# Nanobody substitutions against a phage-related integrase from Burkholderiales

Target, possibly one domain of the integrase: MALMSTMCNYWIRWGLIKANPFVGMMQNKAEKDVRAIERHQVLRFYVWSLRQDQAYRTMGVAAMFCYLTGFRAAEVRPYHMGGLTDEGVKVIAAKRKKGEAQTVKLRHWSPRLRAVVERAKRDRQTESLFLFPNRKGQMYSKSGWASVWQDAMYAFIGARDPEIAKEQEVKKMREAAQRIANRINRPVKGGMETMLTKHPDYFSLQDIRPAAITTKLTNRDADAYDFAAHSNPSATHRHYDRRKVKTASATE

Starting nanobody, numbered sequentially along the chain: QVKLQESGGGLVQPGESLTLSCAVSVRLDDIYAIGWYRQAPGKQREMVASIFNNGGPVYLDSVKGRFTVSRDNTKNTVKLQMNSLKPEDTAIYYCNAILDPDDDVDQYWGQGTQVTVSS

In silico complex, binder last:
Amino acid sequence: MALMSTMCNYWIRWGLIKANPFVGMMQNKAEKDVRAIERHQVLRFYVWSLRQDQAYRTMGVAAMFCYLTGFRAAEVRPYHMGGLTDEGVKVIAAKRKKGEAQTVKLRHWSPRLRAVVERAKRDRQTESLFLFPNRKGQMYSKSGWASVWQDAMYAFIGARDPEIAKEQEVKKMREAAQRIANRINRPVKGGMETMLTKHPDYFSLQDIRPAAITTKLTNRDADAYDFAAHSNPSATHRHYDRRKVKTASATE
Amino acid sequence: QVKLQESGGGLVQPGESLTLSCAVSVRLDDIYAIGWYRQAPGKQREMVASIFNNGGPVYLDSVKGRFTVSRDNTKNTVKLQMNSLKPEDTAIYYCNAILDPDDDVDQYWGQGTQVTVSS
Repeated sequence: MALMSTMCNYWIRWGLIKANPFVGMMQNKAEKDVRAIERHQVLRFYVWSLRQDQAYRTMGVAAMFCYLTGFRAAEVRPYHMGGLTDEGVKVIAAKRKKGEAQTVKLRHWSPRLRAVVERAKRDRQTESLFLFPNRKGQMYSKSGWASVWQDAMYAFIGARDPEIAKEQEVKKMREAAQRIANRINRPVKGGMETMLTKHPDYFSLQDIRPAAITTKLTNRDADAYDFAAHSNPSATHRHYDRRKVKTASATE
Repeated sequence: QVKLQESGGGLVQPGESLTLSCAVSVRLDDIYAIGWYRQAPGKQREMVASIFNNGGPVYLDSVKGRFTVSRDNTKNTVKLQMNSLKPEDTAIYYCNAILDPDDDVDQYWGQGTQVTVSS
């Protein structure tokens, strides 16, 4: 429900519908507005990333994987190789409920999804349980993942916007000063305001899933509801629906 | 905390088989991924096999076709069937579980069980 209301608000901003039918049913507000981004923005970042060093390339490949599957950002970072099957890619949501059966999400292979996954496999430096490992073959920490994402966005946008490139240089100088301060136990005080997150080309991994769902709804794909996975079957309420796989095609 | 108890290690001849077992103190359905790592003397710990919850297994390439990982939800155990054992399989084998992958440190390890393959 909250996701559908958010998606309807995006559609109004993009002129796709006249009014949000979920108004009044969804009182939830996000701390920050989710950006309305489109397929071409994700694709442009992905293509750019293919020319970059491994860490930035991993971010672009992960972004395209996120778009094609519609998986949540929290499901992408720790993606386990065991989710790759002959039928497609599966993810199992992290457990948050008590006594409720896990939902398995399956996305059937498409040529593009297969190509992205094969690239992720090829980019790995060592055998790993994870599709998007760090250089040591381990799962990225949340802070390390976020830091690499931010640095990749600086590089991506800064190549075309000198003010963003300047901000990145100031950030690097601040980080170097912070490392020195940490070694001498003198923390650098001060907040950081960034132009990066306000830049029209900036997006976060969390912005990608709503864009993918919007693509499915805009194309009127029959599986758009299952792609969004907003149904939540319960083992106690739906005995025959327990552990059902939510199957959908990848986006194009 | 999650407790993991390995058993089934031992000394065997090349070509023989062993089955390792890992008893788990929580329901396997509550675990994101569970499996086996090994560490030979002087080497880094390496993954051997893992089961993604309700997904297919992942194997180290050098053990594919020889090792099979499986789980039994009713007994809360994970097993590693090791066939056609070779001297290079000699190591301490550890059971490993990841409960919540969105928590950077939500991993648990057993004490390990020794597997020795000697002529």

All structures and substitution effects here are inferred from computed predictions rather than measured.

## The CDR loops around target P78 and H80

Step 1. R27W + D29F + Y32N + N53H leaves the nanobody a far weaker predicted binder, so the starting design remains the baseline. In CDR1, R27 has no stable contact and D29 only grazes target Q102, but Y32 lies against target H80 and hydrogen-bonds to the backbone there and at P78. N53, in CDR2, rests on target I92. The variant cannot be placed reliably. Losing the tyrosine is a plausible cause, though four simultaneous changes obscure it.

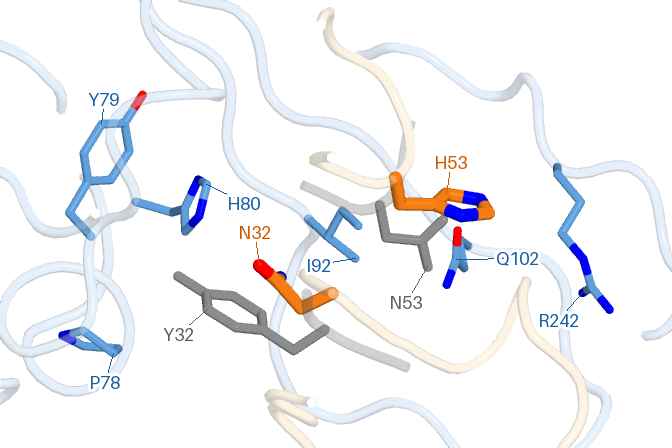
Y32N and N53H near target P78, H80 and I92, with old side chains gray, new ones orange and target residues blue. Throughout, dashed lines are the polar contacts of just the one model drawn; the description keeps to bonds found in a majority of the models.

Step 2. The verdict on D100W is beneficial for predicted binding, and it becomes the baseline. The CDR3 aspartate only brushes target A94 and R96, whereas tryptophan packs against target A74, E75, P78 and A94. A broad ring probably suits this largely nonpolar patch better than a small carboxylate. The gain comes even though binder D102 loses its salt bridge to target R77.

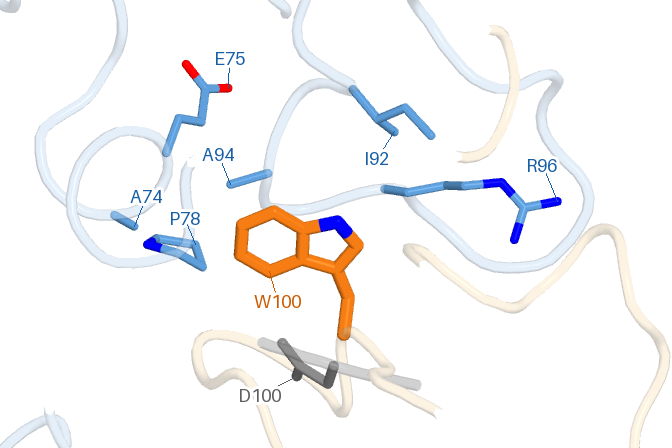
D100W among target A74, E75, P78 and A94.

Step 3. Consider S50M + D103V. Relative to the baseline, predicted affinity is sharply lowered, and the pair is dropped. S50, in CDR2, hydrogen-bonds to target H80 and touches L129, while D103, in CDR3, leans on target K95. No dependable binding arrangement emerges for the variant. Methionine lacks the hydroxyl and may crowd the site.

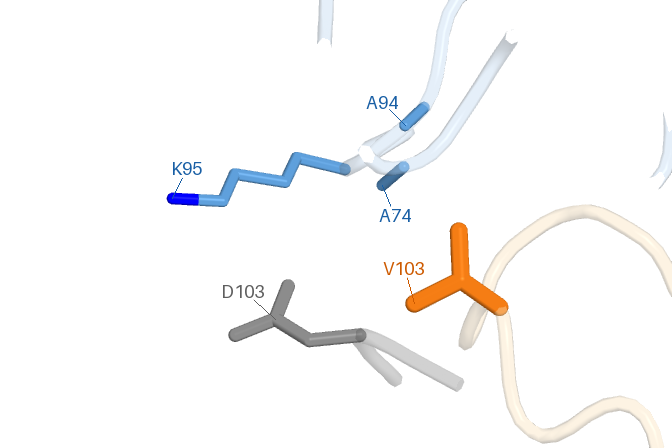
D103V, laid onto the earlier design's pose, near target A74, A94 and K95.

Step 4. S50V + N53A makes a much weaker binder in the model, again with no trustworthy placement, and is discarded. Valine cannot make the serine's hydrogen bond to target H80, and alanine has less to offer target I92 than asparagine. Both replacements of S50 accompany large losses, suggesting a need for a small polar side chain, although neither is tested alone.

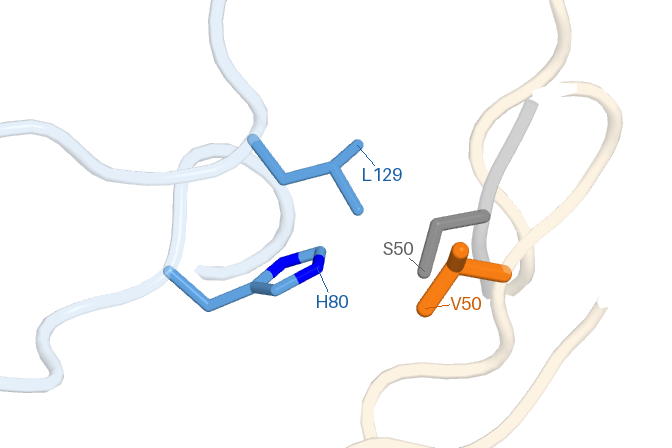
S50V beside target H80 and L129.

Step 5. F52L + D106E is judged beneficial in the prediction and joins the baseline. In CDR2, F52 spreads across target H80, G82, G83 and the K90–I92 strand; leucine keeps only H80 and G82. Position 106, in CDR3, has no lasting contact either way. Leucine may fit more comfortably, but the reduced contact does not itself explain the gain.

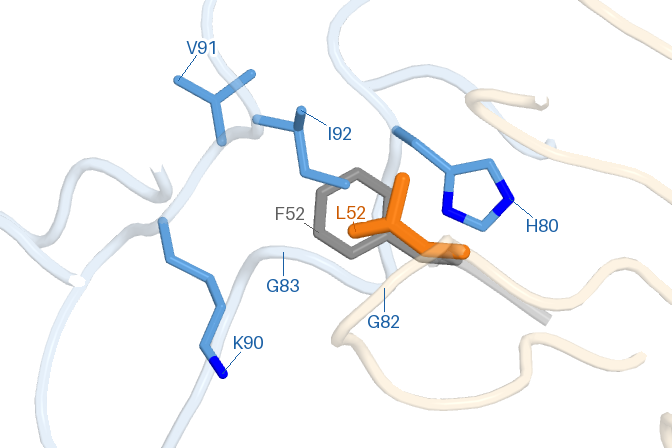
F52L near target H80, G82, G83 and K90–I92.

## The rim at target Q102, G82 and K90

Step 6. With D29S + Q107E, computed affinity falls, and the baseline stands. Binder position 29 keeps its backbone hydrogen bond to target Q102, and position 107, in CDR3, still packs against target M139. A new charge beside methionine could be unfavorable, but the contacts reveal no cause.

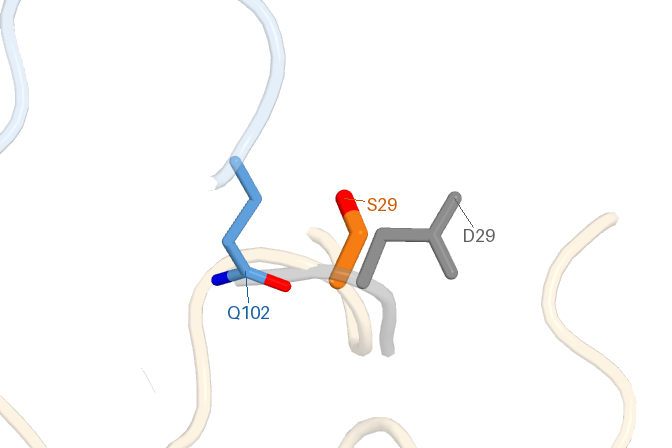
D29S beside target Q102.

Step 7. G56F + I98V + P101H + D102E yields a weaker predicted binder and is set aside. In CDR2, G56 shares a backbone hydrogen bond with target G82, which phenylalanine merely grazes. In CDR3, shortening I98 to valine nearly removes the packing on target F130, while positions 101 and 102 make little or no contact before or after. The binder also loses backbone hydrogen bonds to target Q102 and K90, though its D104 gains a salt bridge to target R77. The cost may be spread over several losses.

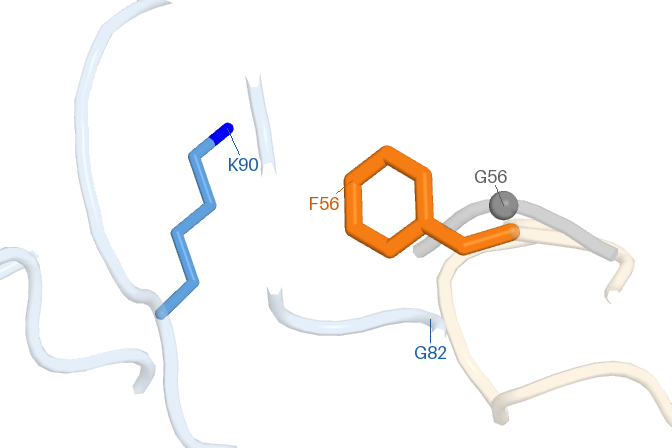
G56F near target G82 and K90.

Step 8. For D29S + G56S, the computed verdict is detrimental, and neither is kept. S29 only skims target Q102, and S56 only skims target H80 and G82. Both positions give up a backbone hydrogen bond, and neither hydroxyl finds a partner here, which may account for the decline.

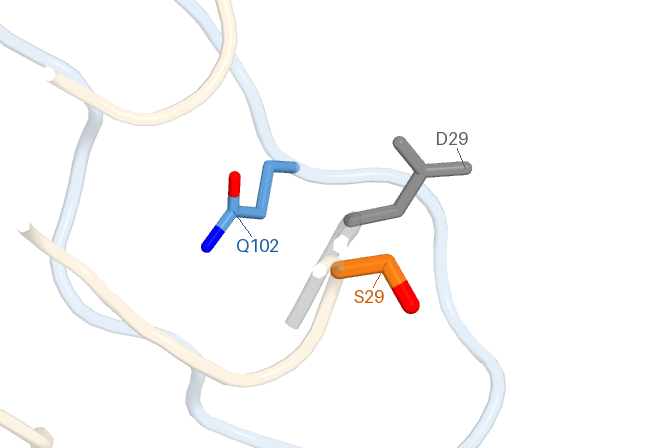
D29S near target Q102.

Step 9. Consider D30P + V58I + D103I + E106K. Modelled affinity is lowered, so the baseline holds. Position 30, in CDR1, still grazes target Q102, and position 106 stays clear. In CDR2, I58 retains the valine's packing on target H80 and M81 but trades L129 for G82. I103 forfeits a backbone hydrogen bond to target K142 and drifts toward target K95 and R96, basic neighbors probably better suited to aspartate. No single substitution can be blamed.

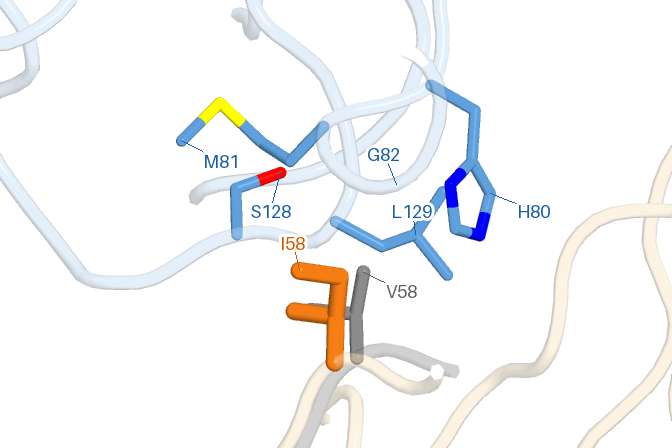
V58I near target H80, M81, G82 and L129.

Step 10. D29S + N54D leaves a design predicted to bind more weakly, and it is not adopted. In CDR2, D54 keeps the asparagine's backbone hydrogen bond to target K90 and adds a salt bridge, but loses packing on target I92. S29 again lacks the bond to target Q102. An added charge pair evidently does not guarantee a net gain.

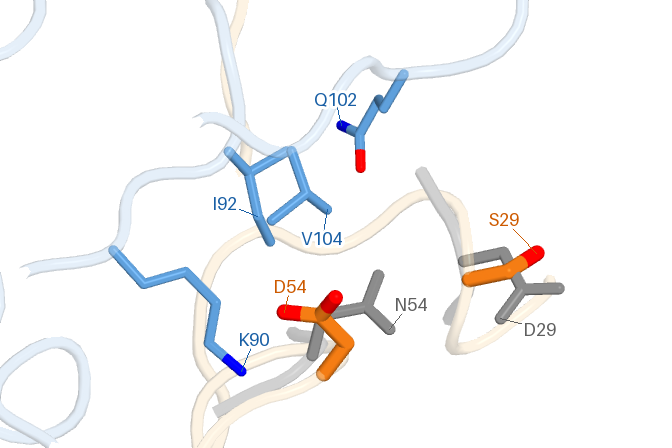
N54D and D29S near target K90, I92, Q102 and V104.

Step 11. D29S + P101I comes out beneficial in the prediction and forms the new baseline. S29 only brushes target Q102, and position 101 has no consistent contact as proline or isoleucine. Binder D104 gains the salt bridge to target R77, but that also appears in steps 7, 9 and 10. Since D29S accompanies three earlier declines, P101I is the likelier contributor, perhaps by freeing the CDR3 backbone. The contacts do not settle it.

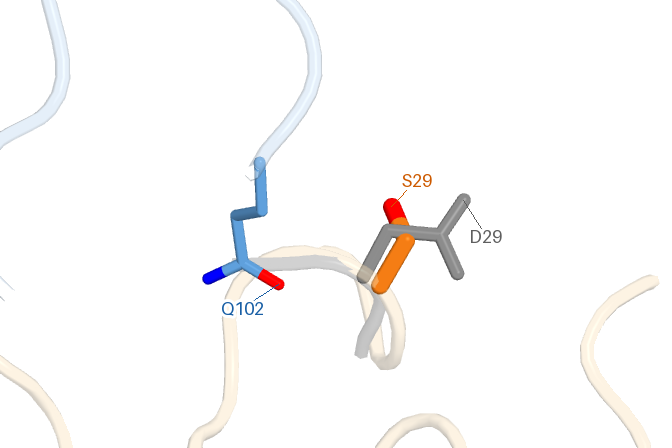
D29S next to target Q102.

Step 12. Under G56N + D102K, expected affinity is about unchanged, and the baseline is retained. N56 packs on target G82 in place of glycine's backbone hydrogen bond, so that bond appears replaceable. Position 102 only grazes target A94 with either charge, which may explain why the reversal is tolerated.

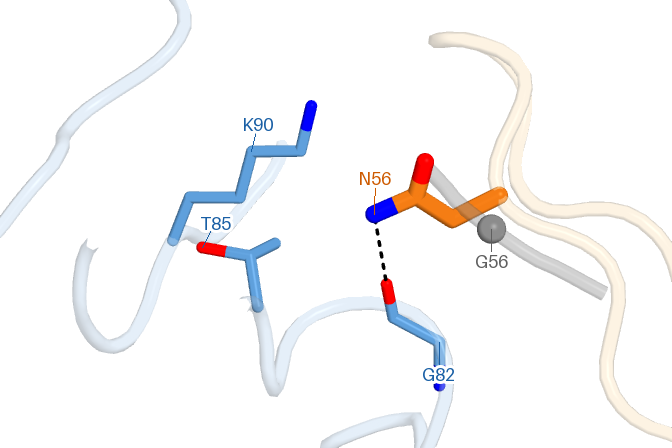
G56N near target G82, T85 and K90.

Step 13. N54D + G56S + P57A + I98L produces a stronger predicted binder, and all four enter the baseline. D54 exchanges a backbone hydrogen bond to target K90 for a salt bridge and packs on target I92. S56 gives up glycine's bond to target G82 but packs there and hydrogen-bonds to K90. Position 57 remains out of contact, and L98 preserves the packing on target F130. Binder S29 and I31 also gain backbone bonds to target Q102.

N54D and G56S each appear in an earlier decline. Together they may complement the lysine better, or losing P57 may let CDR2 adjust; these effects cannot be separated.

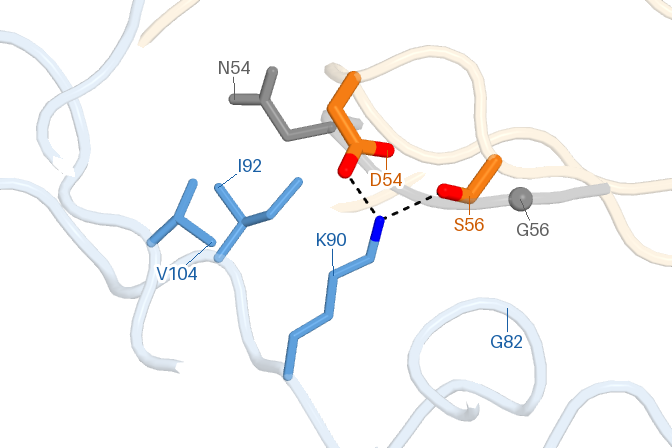
N54D and G56S near target G82, K90, I92 and V104.

## CDR1 facing target P78, H80 and Q102

Step 14. The modelled effect of Y32K is detrimental, so it is not carried forward. Tyrosine packs on target P78 and H80 and hydrogen-bonds to their backbone; lysine keeps only the P78 packing. Binder S29 and I31 lose their bonds to target Q102, and binder S50 its packing on target H80. This lone substitution suggests that the ring and hydroxyl help seat the neighboring residues too.

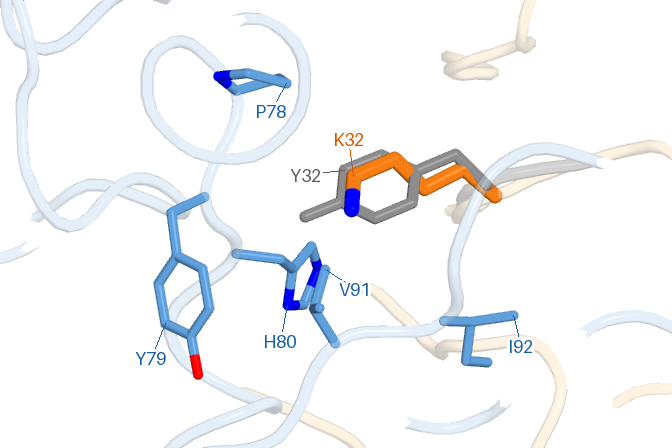
Y32K near target P78, Y79 and H80.

Step 15. Consider S29N + Y32S. Predicted affinity is lowered, and the baseline stays. N29 loses the backbone bond to target Q102, as does binder I31, and S32 makes no stable contact. Serine offers a hydroxyl but apparently lacks the reach of tyrosine.

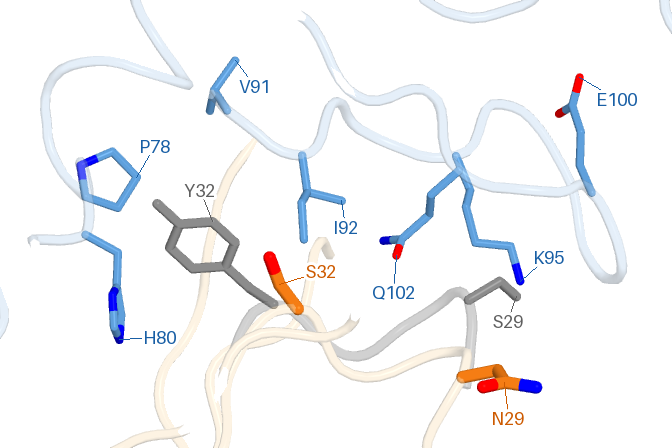
Y32S and S29N near target P78, H80 and Q102.

## The whole interface

The best design, from step 13, carries D29S + F52L + N54D + G56S + P57A + I98L + D100W + P101I + D106E. It is predicted to bind far better than the start, with a confidently modelled interface.

Final sequence: QVKLQESGGGLVQPGESLTLSCAVSVRLSDIYAIGWYRQAPGKQREMVASILNDGSAVYLDSVKGRFTVSRDNTKNTVKLQMNSLKPEDTAIYYCNALLWIDDDVEQYWGQGTQVTVSS

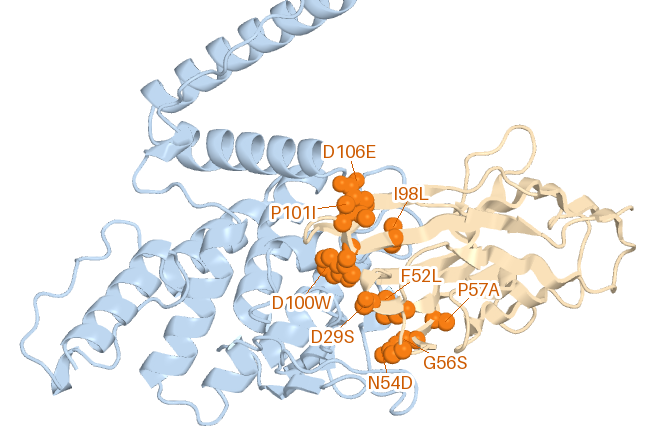
The final complex, with the target pale blue, the binder pale orange and side chains that differ from the start as orange spheres.

The predictions favor a binder that surrounds target H80, using tyrosine at 32, a small hydroxyl at 50 and aliphatic side chains at 52 and 58. The clearest single gain is a large aromatic at binder 100, which ends up against target E75, A93 and A94. Leucine or isoleucine at binder 98 covers target F130, while framework Y37 and M47 cover target L129.

Around this core, the favored design meets the target's basic residues with polar partners: binder D54 and S56 for K90, D30 for K95, D103 for R72, and D104 for R77 and K142. The CDR1 backbone holds target Q102.

The predictions argue against replacing binder Y32. Less certainly, since these changes come in combinations, they disfavor hydrophobic residues at binder 50 or 103, a bulky ring at 56 and a shorter side chain at 98.